User: The target is large ribosomal subunit protein uL23 from Treponema pallidum.

Target sequence: MEHTDVVIAPVLTEKSNALRQQGKYVFRVAARATKIQIKQAVTQLFGVTVRRCTVMNVFGKKRRVRHRTGRTSGWKKAIVHVAAGQSIGVLERA

Starting nanobody, numbered sequentially: DVQLVESGGGLVQPGGSLRLSCAASESILSIYLLAWYRQGPGEQRELVAVITKKGIAEYADSVKGRFTISRDNAKNMVYLLMSNLRPEDTAVYYCNRNRYSPWGQGTQVTVSS

A model of the two together, with the target as the first chain:
């Protein structure tokens, strides 16, 4: 799995913006991605040292389709904490 | 070093549209993330939109649904299509790959009646 297949896109919400001030960066990642794959991908794509990676699933919304309850597709989120003194500069305020 | 030059700014009425361009001095094919930023009067530069190497775009909440970022790797161009412009969108707009990379002069967008 290529690094660009592992890390799909950054998350740019107000909550994620606050985390970036703490050296923590939020990404949408591949559903099959492991913590190891995500750390390696972030390291290679951005040239940073990753201290910690937390993954979580974001469940889809419930939908009623005909006489059944279903869900829209979910996605996988990773919070990546980079080493002190490092940053992912493209995502930072100048 | 890739140099990025912004253009396409101007004076526009509220509700109007503008398309900003960012020309790169070299190939952008290998650059994973390219981004547009803006800096309003007396404000810090803020991230507006990013686009991945594979063309996946993400936006700040303040512009989502109104702005569209795109990249043309063959022409080494990044674009920001701004629609339904508001006075609070008034700023100097910059494109860059990294806050540590040299900033261009930016392009002024002024939204005023």
């Amino acid at each position: 799995m290529e690094h660009t297949d592992v890390v799909i896109a950054p998350v740019l919400t107000e909550k994620s913006n606050a985390l970036r001030q703490q050296g923590k960066y939020v990404f949408r990642v591949a559903a099959r991605a492991t913590k190891i794959q995500i750390k390696q991908a972030v390291t290679q794509l951005f040239g940073v040292t990753v201290r910690r990676c937390t993954v979580m699933n974001v469940f889809g919304k419930k939908r009623r389709v005909r006489h059944r309850t279903g869900r829209t597709s979910g996605w996988k989120k990773a919070i990546v904490h980079v080493a002190a003194g490092q940053s992912i500069g493209v995502l930072e305020r100048a | 070093d890739v140099q990025l030059v912004e253009s396409g700014g101007g004076l526009v009425q509220p509700g109007g549209s503008l398309r900003l361009s960012c020309a790169a001095s070299e190939s952008i094919l290998s650059i994973y993330l390219l981004a547009w930023y803006r800096q309003g009067p007396g404000e810090q530069r803020e991230l507006v939109a990013v686009i991945t190497k594979k063309g996946i775009a993400e936006y700040a909440d303040s512009v989502k649904g109104r702005f569209t970022i795109s990249r043309d790797n063959a022409k080494n161009m990044v674009y920001l299509l701004m629609s339904n412009l508001r006075p609070e969108d008034t700023a100097v707009y910059y494109c860059n790959r990294n806050r540590y990379s040299p900033w261009g002069q930016g392009t002024q967008v002024t939204v005023s009646s």

All structures and binding outcomes here are computed, not measured.

In the first step, are the binder edits A35→I and R97→S a help, a hindrance, or neither?

Advisor: Neither, by prediction, so the starting design remains the running best. In CDR1, I35 rests against the target's V90, which alanine only grazed, while CDR3 position 97 just brushes it either way. The binder's L33 loses V90, so contact may simply be redistributed.

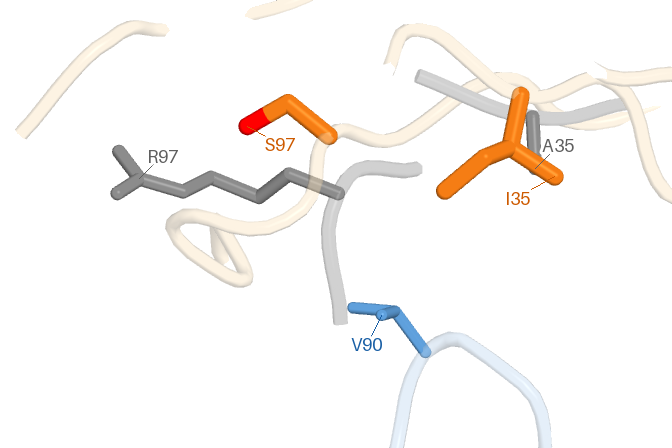
A35→I and R97→S beside target V90, with old side chains gray, new ones orange and target residues blue. Only one of the repeated predictions is pictured each time, with dashes for its possible hydrogen bonds; some don't hold up in repeat predictions, and the text doesn't count them.

User: Is binding lower or higher after T52→I and R97→M?

Advisor: Lower, the prediction says, and both are dropped. CDR2 position 52 meets the target's A9 with either side chain, and M97 is as marginal to target V90 as arginine was. The contacts don't explain the decline.

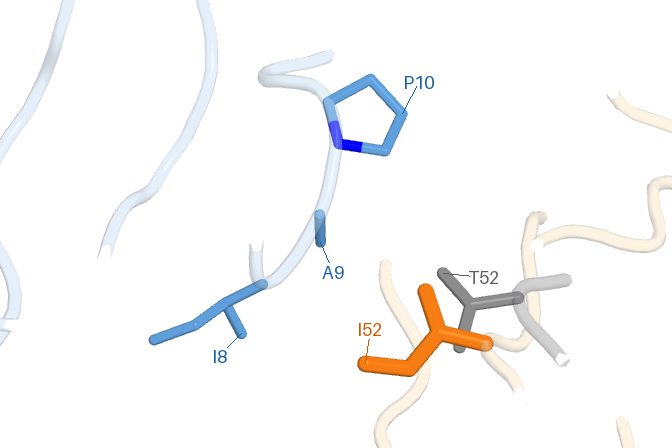
T52→I near target I8, A9 and P10.

User: How would binding shift with E58→S and R99→I?

Advisor: It is predicted to strengthen, making this the running best. In CDR2, S58 gives up a salt bridge to the target's R28 but hydrogen-bonds to the backbone of P10, still touching L12. In CDR3, I99 keeps arginine's contacts with target G89 and E92, adds R93 and A94, and forms a backbone-to-backbone hydrogen bond with G89. Shorter side chains may let the chains sit closer, though neither edit can be credited alone.

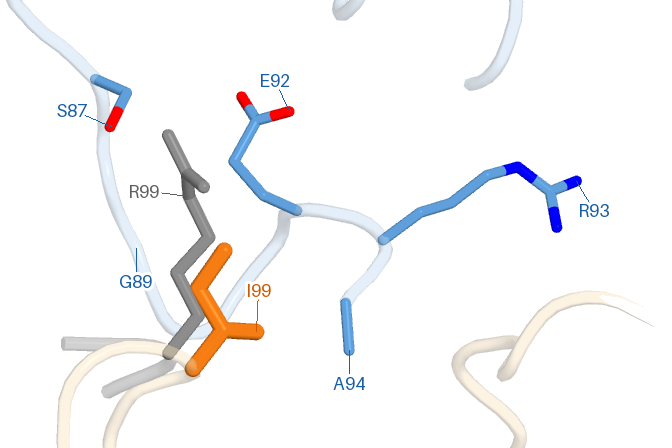
R99→I with target S87, G89, E92, R93 and A94.

User: After L33→I and Y100→R, does binding go down?

Advisor: No, predicted binding goes up, and both edits join the running best. I33 in CDR1 covers the same hydrophobic target residues as leucine: P10, F46 and V90. R100 keeps tyrosine's hydrogen bond to target S87 but loses contact with G89, and the binder's I56 gains target A9. Isoleucine may fit the patch better, but the contacts hardly show it.

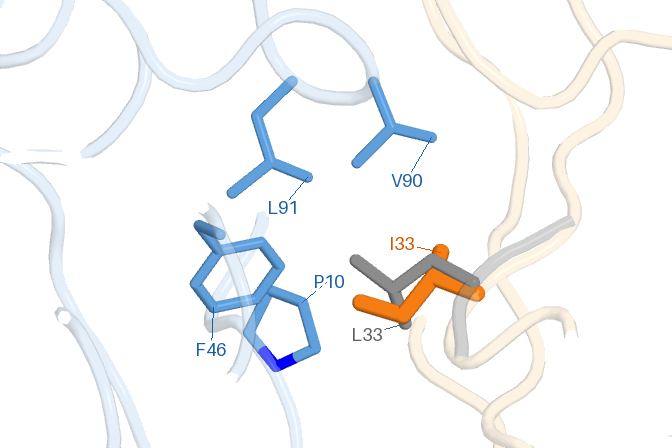
L33→I with target P10, F46, V90 and L91.

User: What is the verdict on I56→T with R100→V?

Advisor: A predicted hindrance, so neither stays. T56 in CDR2 touches the target's I8 as well as A9, but is less hydrophobic. Valine cannot supply arginine's side-chain hydrogen bond to target S87 and makes no lasting contact. The binder's I99 also loses its backbone bond to G89, suggesting a looser CDR3.

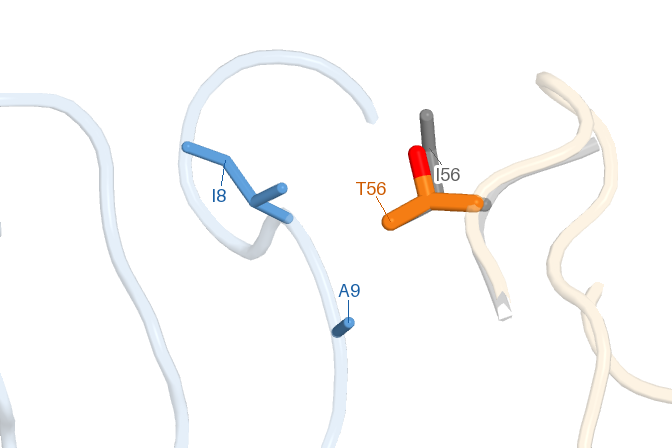
I56→T beside target I8 and A9.

User: Do S30→G and N98→D leave binding lower or higher?

Advisor: Higher in the model, giving a new running best. CDR1 position 30 has no stable target contact before or after, and D98 in CDR3 lies against target G89 as asparagine did. The binder's R100 even loses its hydrogen bond to S87. Loop shape or charge might matter, but the contacts leave the gain unexplained.

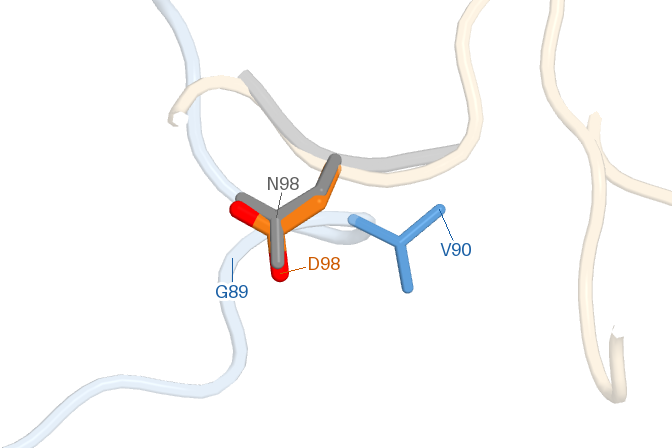
N98→D beside target G89 and V90.

User: What happens if the binder takes on S58→W and Y59→M?

Advisor: Binding is expected to weaken sharply, and both are discarded. W58 hydrogen-bonds to the target backbone at L12 instead of P10, and M59 in CDR2 loses tyrosine's faint touch on L12. In the binder's framework, L47 loses target L12 and L91, and R45 loses its backbone bond to A94. The bulky indole may prop the surfaces apart.

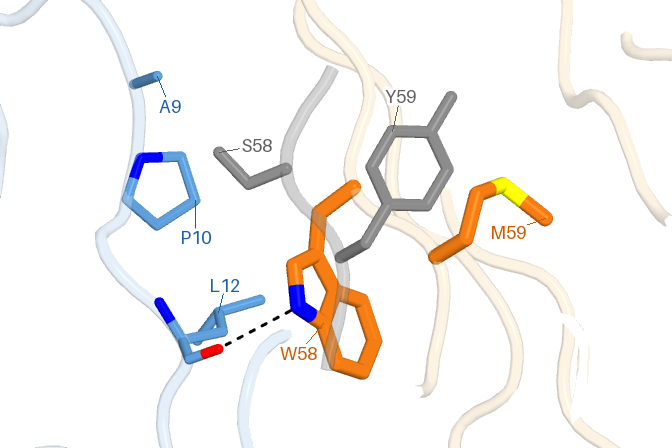
S58→W and Y59→M near target A9, P10 and L12.

User: Does binding fall with T52→I and R97→V?

Advisor: Yes, it falls in the prediction, so the running best stands. I52 trades threonine's contact with target A9 for glancing ones with I8 and P10, while V97 still only skims V90. The binder's I33 loses target P10 and F46, and its K54 loses T4. Both pairings with I52 fare worse, but both also replace R97, so the cause is unsettled.

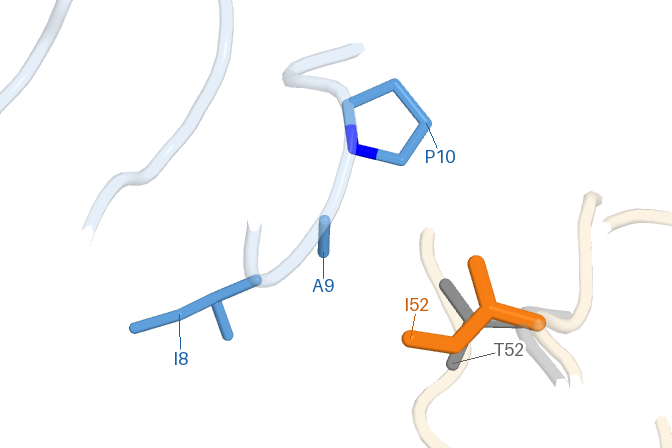
T52→I alongside target I8, A9 and P10.

User: Do K54→Y and R100→S help, hinder, or neither?

Advisor: They hinder greatly, by prediction, and are left out. Y54 in CDR2 keeps contact with the target's T4 and adds a hydrogen bond to it, but forfeits lysine's salt bridge to D5. S100 loses arginine's light contact with target S87 and G89. The missing charge pair is a plausible cause, though the edits are not separated.

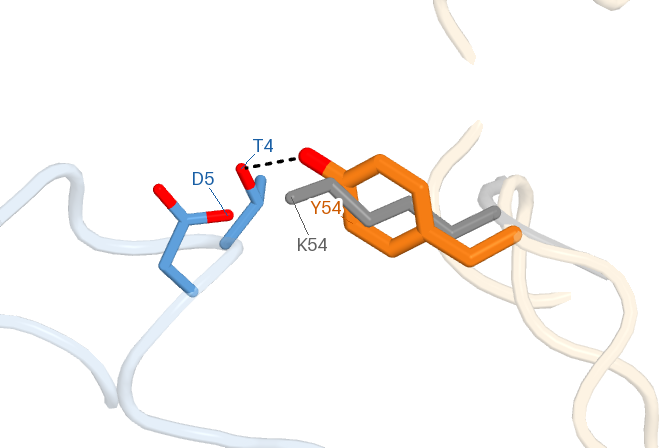
K54→Y with target T4 and D5.

User: Is binding lower or higher with Y32→L and N96→H?

Advisor: Much lower, as modelled, so neither is kept. In CDR1, tyrosine spans target T4 and L45, whereas leucine meets L45 and F46. CDR3 position 96 only grazes target V90 either way, yet the binder's D98 loses G89, and R45 and I99 lose their backbone bonds to the target. The pair seems to unsettle the hold on the target's C-terminal stretch.

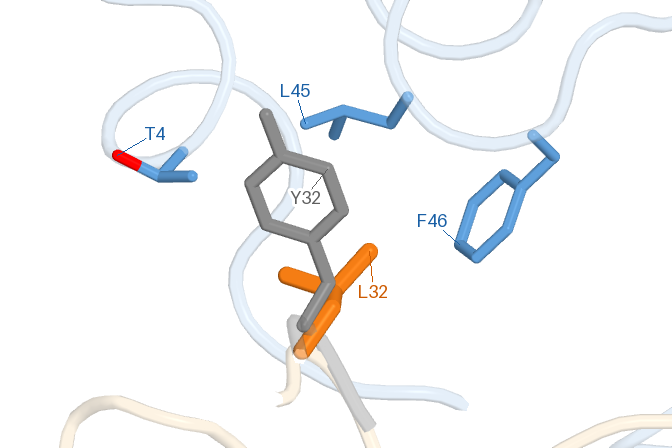
Y32→L with target T4, L45 and F46.

User: How would S58→R and Y59→F shift binding?

Advisor: It would likely weaken, according to the model, and the running best is unchanged. R58 retains the bond to target P10 and adds contact with A9, but brings a positive charge near the target's R28, which may repel it. F59 brushes L12 as tyrosine did. The binder's D61 loses target T13 and its hydrogen bond to E14's backbone.

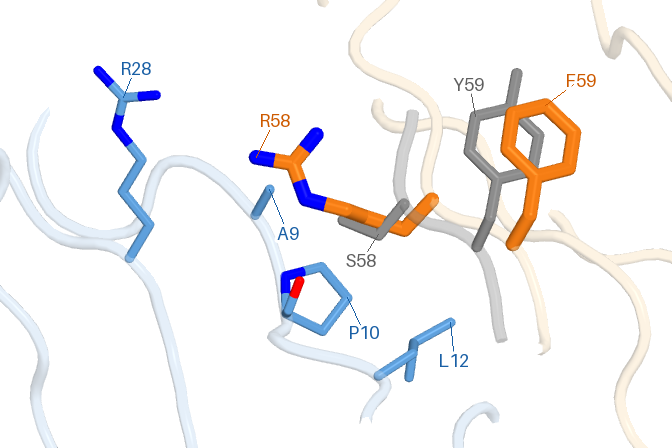
S58→R and Y59→F near target A9, P10, L12 and R28.

User: Does binding go down after Y59→M and D98→T?

Advisor: Yes, steeply in the prediction, so both are set aside. M59 remains at the fringe of target L12. Aspartate sat against target G89, while threonine only skims G89 and V90. Its branched side chain may suit the loop poorly, but these small contact changes don't account for so large a drop.

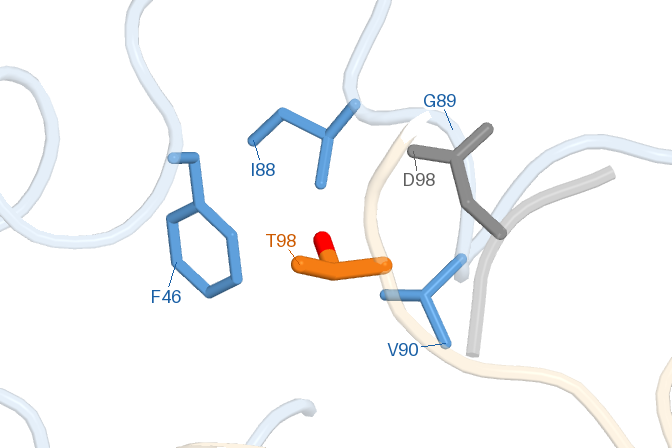
D98→T with target F46, I88, G89 and V90.

User: Are I56→K and Y59→A a help or a hindrance?

Advisor: A hindrance, as computed, and they are not carried forward. K56 keeps target I8 but loses A9, and a charged side chain plausibly suits that nonpolar strand less than isoleucine does. A59, like tyrosine, has only slight contact with target L12.

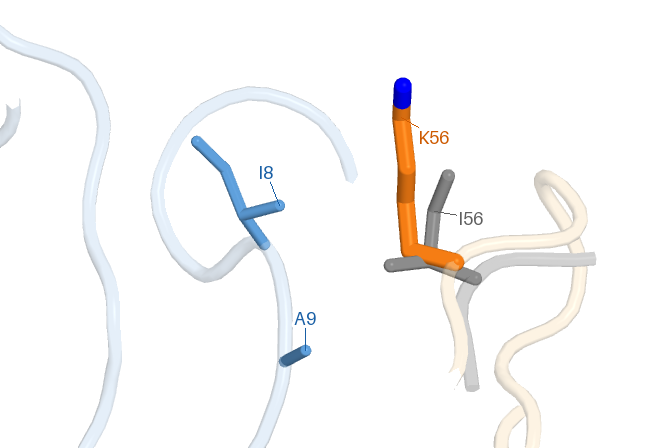
I56→K beside target I8 and A9.

User: With S58→Y and R97→Y, is binding lower or higher?

Advisor: Far lower, by prediction, leaving the running best in place. Y58 lies along target P10, V11 and L12 but lacks serine's backbone hydrogen bond, and Y97 stays peripheral to V90. The binder's R45 loses its backbone bond to target A94, K54 loses T4, and I56 loses A9. As with tryptophan, a ring at 58 may crowd the interface.

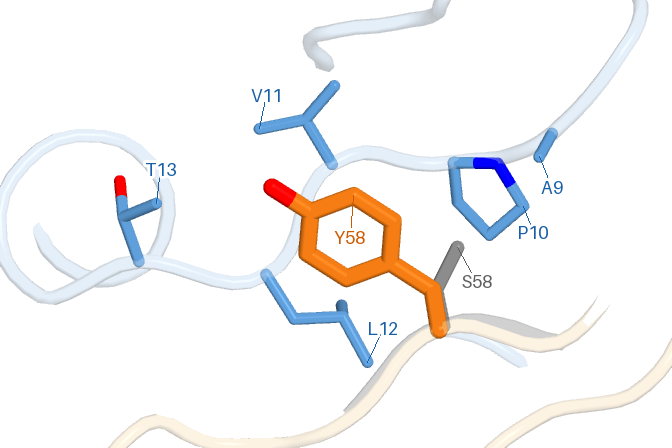
S58→Y with target A9, P10, V11, L12 and T13.

User: How would binding respond to D98→N and R100→Y?

Advisor: It is expected to weaken, so D98 and R100 stay. Both edits restore starting residues. N98 adds target V90 to G89, and Y100 hydrogen-bonds to S87 and sits more firmly against G89, while the binder's D61 loses target T13. The richer local contacts don't explain the decline, but it suggests that at least one of D98 and R100 contributes.

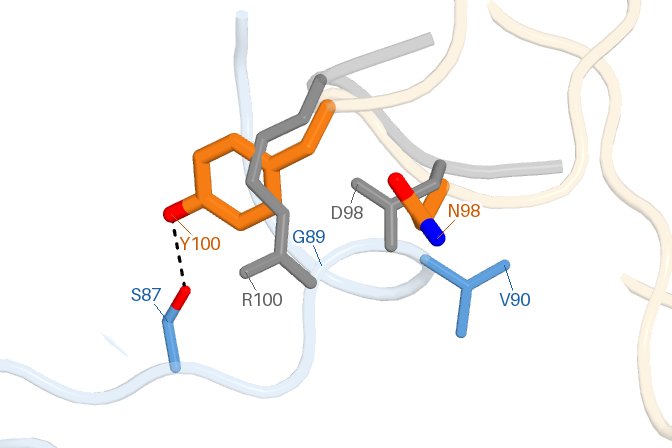
D98→N and R100→Y with target S87, G89 and V90.

User: After S58→E and I99→P, does binding go down?

Advisor: Yes, predicted binding drops a long way, and neither is adopted. E58 regains the salt bridge to target R28 but loses the bond to P10. Proline, which has no backbone NH, loses the hydrogen bond to target G89 along with E92, R93 and A94, touching only G89 and V90. The binder's R45 also loses its backbone bond to A94.

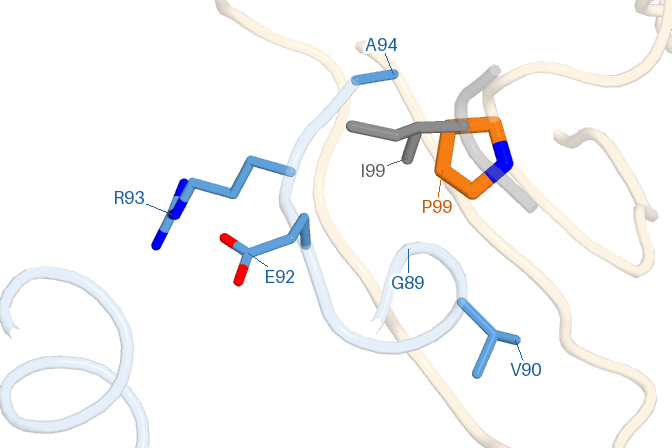
I99→P with target G89, V90, E92, R93 and A94.

User: Which design is best overall, and what does this target want?

Advisor: The best carries S30→G, L33→I, E58→S, N98→D, R99→I and Y100→R. It is predicted to bind far better than the start, with a confidently modelled interface.

Its sequence: DVQLVESGGGLVQPGGSLRLSCAASESILGIYILAWYRQGPGEQRELVAVITKKGIASYADSVKGRFTISRDNAKNMVYLLMSNLRPEDTAVYYCNRDIRSPWGQGTQVTVSS

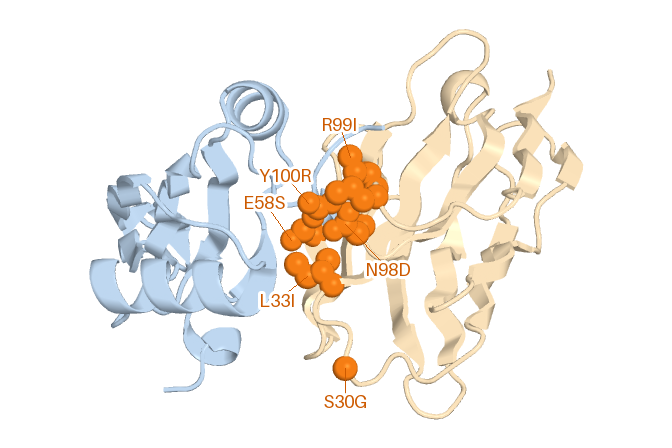
The whole final complex, target pale blue and binder pale orange, with side chains that differ from the start as orange spheres.

The predictions favor hydrophobic binder residues over the target's nonpolar surface: I33 on P10, F46 and V90, L47 on L12 and L91, V50 on P10 and L12, and I56 on I8 and A9. Beside them, they favor the binder's Y32 against target T4 and L45, T52 against A9, and a positive K54 paired with D5.

They also favor hydrogen bonds to the target's backbone: from a small, polar S58 to P10, and from the binder's Y37, R45 and I99 to V90, A94 and G89. D98 and R100 are preferred as a pair, for unclear reasons.

Since every edit came with a partner, the cautions are inferences. The predictions disfavor bulky or charged residues at binder position 58, proline at 99, polar replacements at 56 and removing the charge at 54. No step replacing the binder's Y59 or R97 improves predicted binding, although both make little contact with the target.